Interviewer: What surface of the target does the binder cover?

Designer: The target is a bacterial protein containing a co-chaperone DjlA N-terminal domain. Two binder helices lie across a partly nonpolar helical face and the acidic loops beside it. The structures and outcomes here are all model predictions, untested by experiment.

Interviewer: The target sequence is: MITLIKKMFQGGEKEKQASFTDSEMKKRIAACVLLLEVAHADDECSPAEMAHIVETVKARFALSQAYATELLELADRERRNSVDLWQFTNYLNQKLSKDEKMAVLEDVWRIIFVDGHLEMHEDHLAHKLANLLQLTHKELIDVKLKAKAGG

The starting binder, an 82-residue minibinder and our first baseline, is: SEEARRELRARVAQLNQLKRQHKRSAREKQRQIEEAKRRGKSPEEIERLKHKIRRRMRREAAGIKAVAKGLRDFIEAQRRAQ

With L18I, is it predicted to bind more weakly or more strongly?

Designer: Much more weakly, the model suggests. Leu18, on the binder's first helix, rests against the target's Pro47 and Ala48, whereas isoleucine only grazes Ala51. Isoleucine branches closer to the backbone and may fit this patch poorly as the binder currently sits.

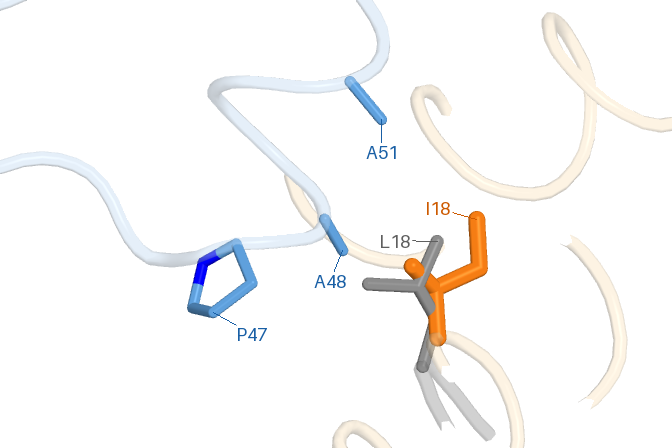
L18I near the target's Pro47, Ala48 and Ala51, with the old side chain gray, the new one orange and target residues blue. Each close-up shows one of several predicted models, with close polar atoms joined by dashes; a bond that most other predictions lack is treated as absent in the text.

Interviewer: Is the L18Y+R55V variant a weaker or stronger partner?

Designer: Far weaker, it appears from the prediction, and it has no reliable placement on the target. Arg55, on the binder's second helix, forms salt bridges with the target's Asp42, Asp115, Glu119 and Glu122. Valine cannot supply those, a plausible cause, though the bulky tyrosine may contribute.

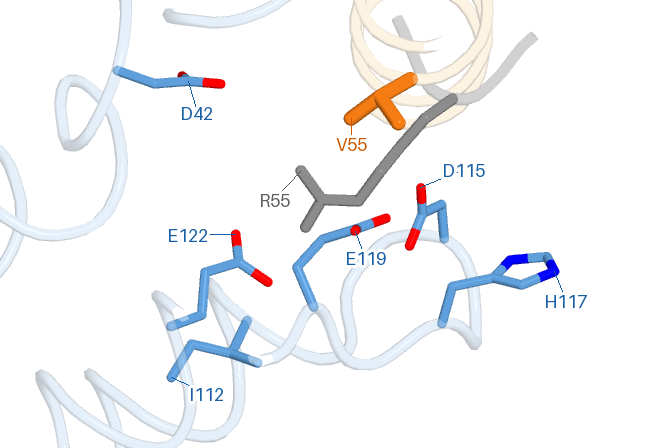
R55V beside the target's Asp42, Asp115, Glu119 and Glu122.

Interviewer: Weaker or stronger: the binder with L18F+R56K?

Designer: Neither, by prediction, so the baseline stays. Phenylalanine keeps leucine's contacts and also reaches the target's Ala51. Lysine, like Arg56, hydrogen-bonds to the target's Glu44 backbone and pairs with Glu49. Each seems to preserve the chemistry that was there.

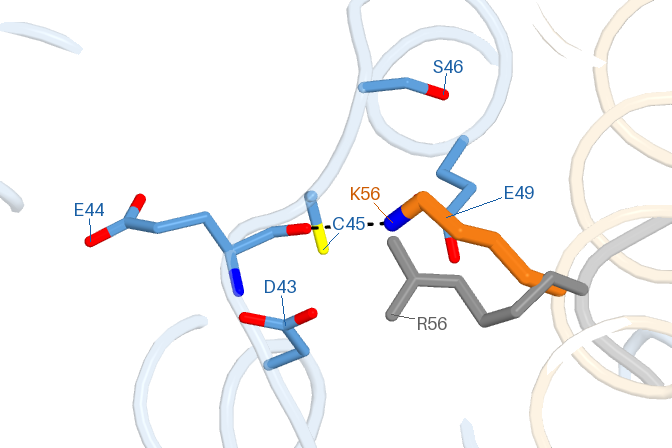
R56K with the target's Glu44, Ser46 and Glu49.

Interviewer: Suppose R11L+G63D+I64V is introduced. What happens to binding?

Designer: It is expected to weaken sharply, and the model cannot settle on a bound arrangement. Leucine removes a positive charge near the target's Lys58, which looks harmless. But the binder's Gly63 and Ile64 both skim the target's Ala48, and aspartate would put a charge into that close approach, near Glu49. That is my suspect, although the replacements are not separated.

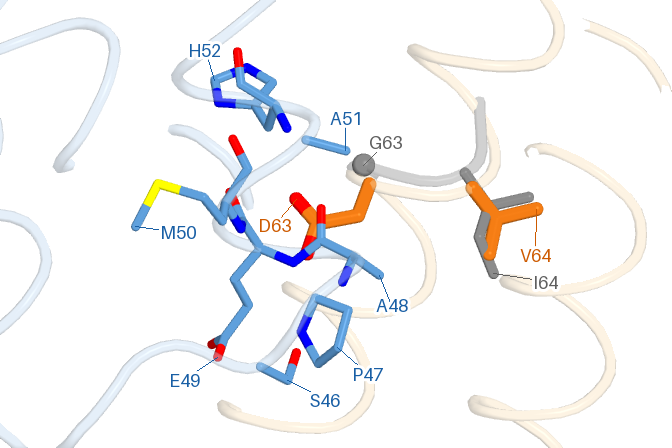
G63D+I64V laid onto the earlier design's pose, near the target's Ala48, Glu49 and His52.

Interviewer: Does Q21R+R56Q+R58E disrupt association with the target?

Designer: Yes, severely in the prediction, leaving no trustworthy complex. In the baseline, the binder's Gln21 touches the target's Pro47, Arg56 pairs with Glu49, and Arg58 engages Asp115 and His117. Neutralizing one arginine and reversing another's charge probably suits these acidic loops badly. The share due to Q21R is unknown.

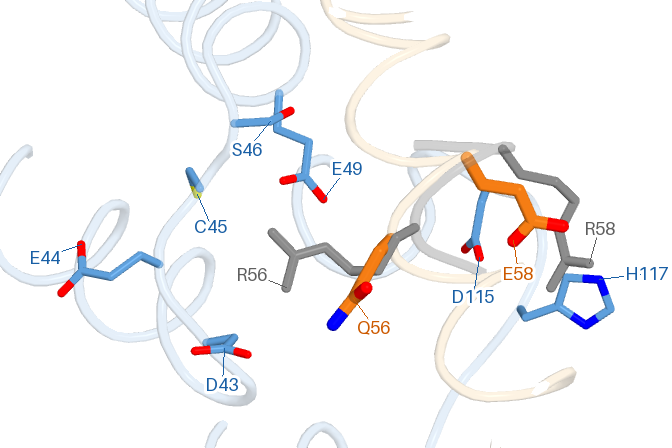
R56Q+R58E laid onto the earlier design's pose, facing the target's Glu44, Glu49, Asp115 and His117.

Interviewer: Does G70Q weaken or strengthen the grip?

Designer: It is predicted to weaken it. The binder's Gly70 has no steady contact. Glutamine reaches the target's Glu55, while the binder's Ala66 loses touch with that same residue. One contact is traded for another, which does not really explain the decline.

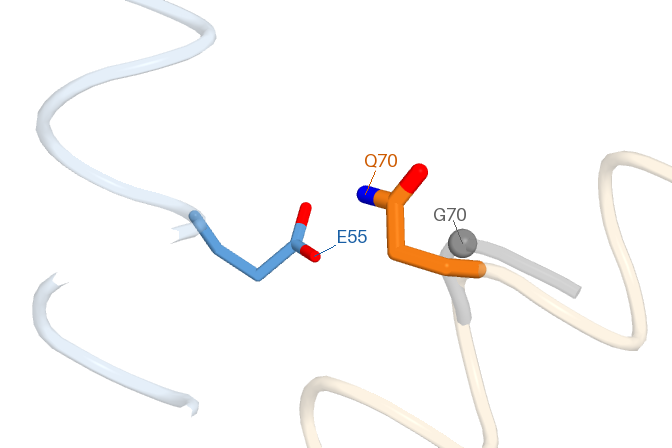
G70Q next to the target's Glu55.

Interviewer: Is the R58K variant expected to bind more weakly than the baseline, or more strongly?

Designer: More weakly, going by the prediction. Lysine still touches the target's Asp115, but loses arginine's salt bridge there and its hydrogen bond to His117. Positive charge alone seems insufficient. Arginine's longer reach and broad hydrogen-bonding tip may be what lets it engage both.

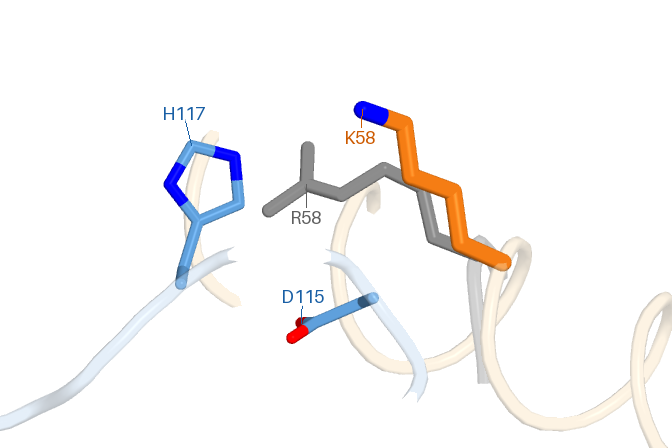
R58K beside the target's Asp115 and His117.

Interviewer: Does R59N make a weaker or stronger partner?

Designer: A far weaker one, as modelled, with no dependable docking position. The binder's Arg59 forms salt bridges to the target's Asp42 and Glu49 while lying against Val114 and Asp115. Short, neutral asparagine presumably cannot span those sites. As this is a lone replacement, it marks Arg59 as a likely anchor.

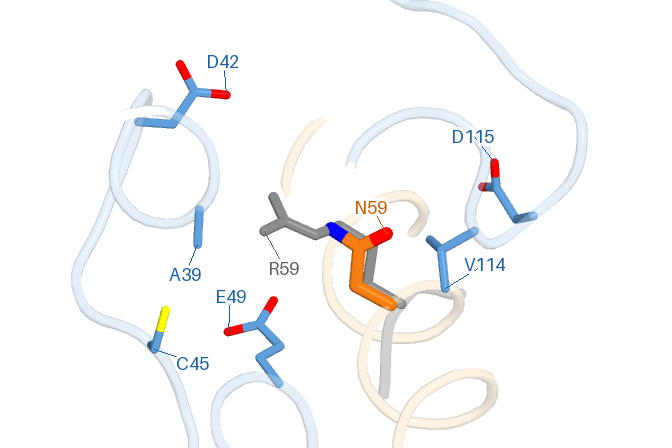
R59N among the target's Asp42, Glu49, Val114 and Asp115.

Interviewer: And R56S+E60R: weaker or stronger?

Designer: Weaker, in the model. Serine gives up Arg56's bonds to the target's Glu44 backbone and Glu49. Arginine at binder position 60 still touches the target's Ser46, but loses glutamate's hydrogen bond to it and its contact with Ala48. Moving the positive charge along the helix apparently fails to replace these specific pairings.

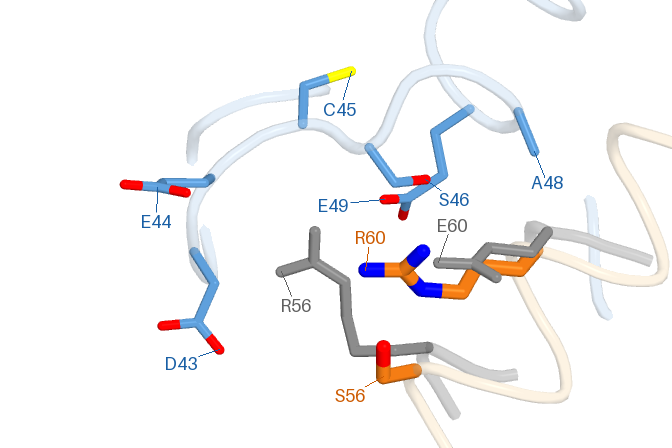
R56S+E60R near the target's Glu44, Ser46, Ala48 and Glu49.

Interviewer: Suppose the binder carries G63L. What happens?

Designer: Predicted binding falls steeply, and no convincing complex emerges. Gly63 just brushes the target's Ala48 and His52. I infer that the gap is too narrow for a side chain as large as leucine's.

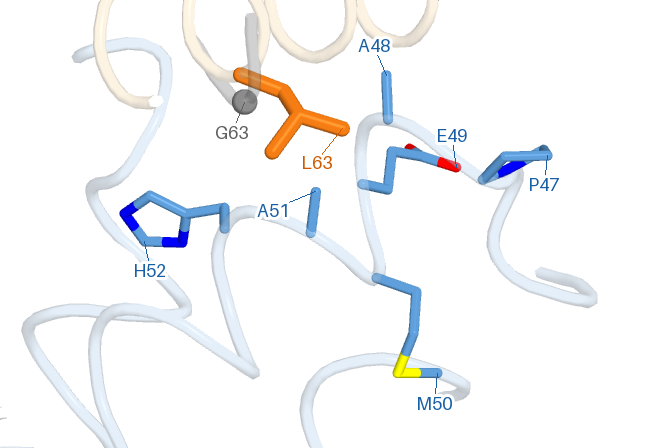
G63L laid onto the earlier design's pose, by the target's Ala48, Glu49 and His52.

Interviewer: Does Q21D+A66V disrupt association?

Designer: No, it is predicted to promote it, and this becomes the baseline. Valine keeps Ala66's contact with the target's Glu55 and adds His52, while aspartate only grazes Pro47. Elsewhere, the binder's Lys29 and Arg56 gain salt bridges to Glu44 and Asp42 respectively, and its Glu60 loses the hydrogen bond to Ser46. Fuller packing by valine is a reasonable explanation, but the credit belongs to the pair.

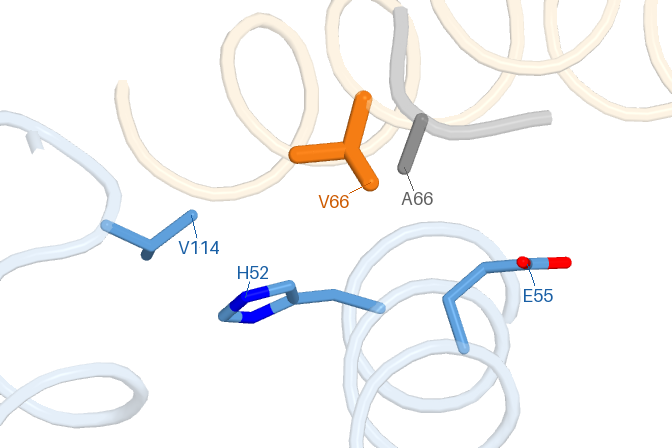
A66V with the target's His52, Glu55 and Val114.

Interviewer: Does G63A loosen or tighten the grip?

Designer: It tightens it, the model suggests, and is carried forward. Alanine's methyl group settles against the target's Ala48 and Glu49, where glycine makes only glancing contact. The binder's Ile64 and Val67 now meet Ala48 and Ala51, though some contacts go, including Arg56's bond to the Glu44 backbone. The gap seems to have room for a methyl but not for leucine, and alanine also favors a helix more than glycine does.

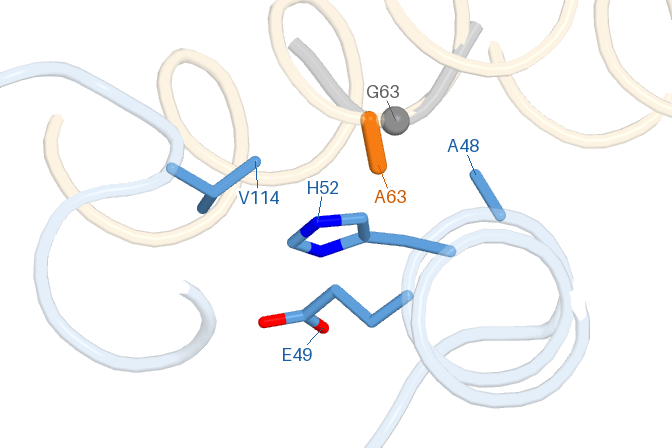
G63A against the target's Ala48, Glu49, His52 and Val114.

Interviewer: On this baseline, is the L18I variant predicted to bind more weakly or more strongly?

Designer: Probably neither; it is computed to be roughly equal and is not kept. Both side chains now cover the target's Pro47, Ala48 and Ala51, and the binder's Glu7 gains a salt bridge to Lys58. The same replacement looks very costly in the first step, so the intervening changes may have seated the binder in a way that accommodates isoleucine.

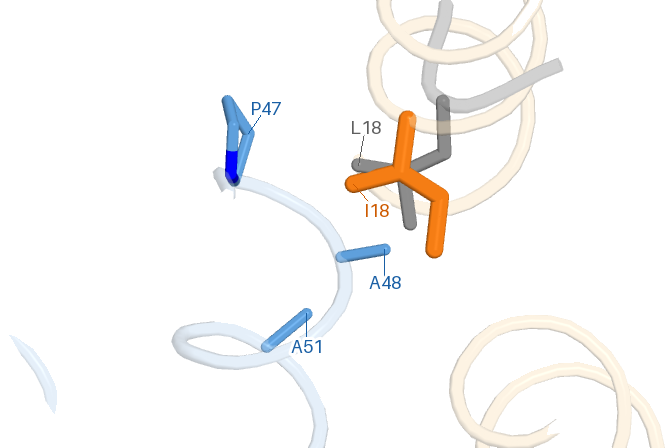
L18I over the target's Pro47, Ala48 and Ala51.

Interviewer: Is the E60N+V66T variant a weaker or stronger partner?

Designer: Weaker, it appears from the model. Asparagine hydrogen-bonds to the target's Ser46, which Glu60 merely touches, and threonine keeps valine's contact with His52, so the contacts leave the loss unexplained. Threonine swaps a methyl for a hydroxyl, which may be costly to bury, but the lost charge at position 60 could matter too.

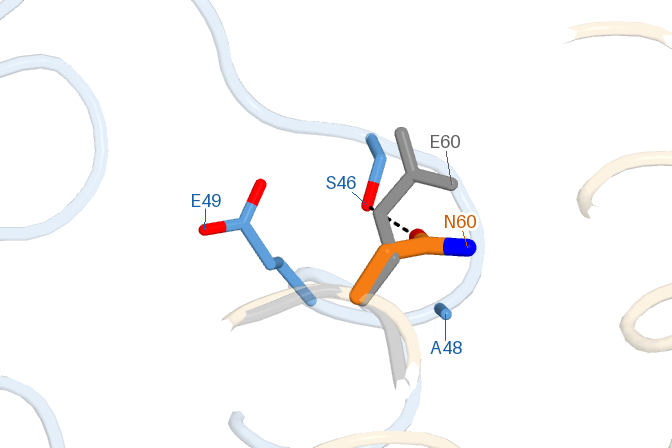
E60N near the target's Ser46, Ala48 and Glu49.

Interviewer: Weaker or stronger with R11M+L18I+G70Q?

Designer: Stronger, by prediction, making it the new baseline. Methionine removes the like charge beside the target's Lys58, and the binder's Glu7 now pairs with that lysine, touches Ser64 and hydrogen-bonds to the Gln65 backbone. Isoleucine keeps leucine's contacts, and glutamine reaches Glu55. Relieved repulsion is a tempting explanation, since L18I alone changes little on the same baseline and G70Q alone does worse on an earlier one. Still, R11M never appears by itself.

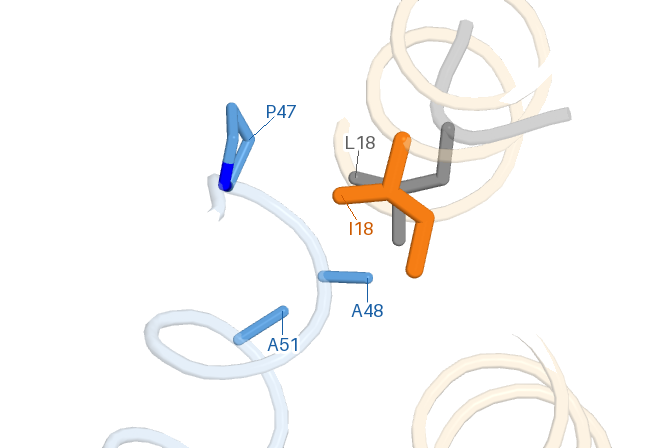
L18I beside the target's Pro47, Ala48 and Ala51.

Interviewer: Suppose R58N+V67L is introduced. What becomes of binding?

Designer: It is expected to weaken greatly, so the baseline stands. Asparagine loses Arg58's salt bridge to the target's Asp115 and its contact with His117, and the binder's Arg55 picks both up. Leucine touches Ala51 as valine does, but the binder's Glu7 loses its hold on Lys58, Ser64 and Gln65. The missing arginine fits the earlier R58K result, though the larger leucine might also shift the binder.

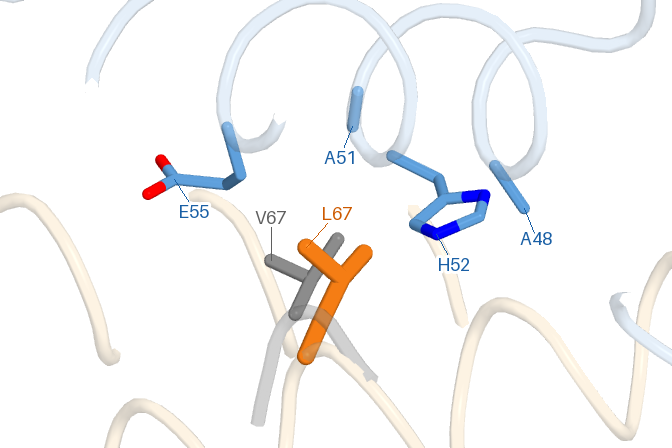
V67L near the target's Ala48, Ala51, His52 and Glu55.

Interviewer: Which design is best overall?

Designer: The one carrying R11M+L18I+Q21D+G63A+A66V+G70Q. It is predicted to bind far better than the start, with a confidently modelled interface: SEEARRELRAMVAQLNQIKRDHKRSAREKQRQIEEAKRRGKSPEEIERLKHKIRRRMRREAAAIKVVAKQLRDFIEAQRRAQ

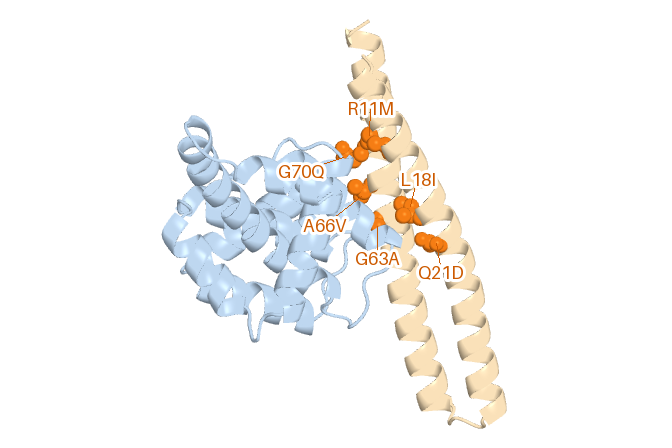
The whole final complex, with the target pale blue, the binder pale orange and side chains that differ from the start as orange spheres.

Interviewer: What does this target want from a binder?

Designer: The predictions favor arginines at binder positions 55, 56, 58 and 59, facing the target's acidic Asp42, Glu49, Asp115, Glu119 and Glu122. The evidence is clearest for 58 and 59, while lysine seems tolerable at 56.

Against the target's helix from Pro47 to Glu55, they favor closely fitted nonpolar side chains: alanine at binder position 63, valine at 66, and leucine or isoleucine at 18 depending on the surroundings, supported by Ile64 and Val67. Near the target's Lys58, the best design pairs a neutral Met11 with an acidic Glu7.

They argue against shortening or reversing the charge of those arginines, against bulk at 63 and, less certainly, against charge at 63 or a polar side chain at 66.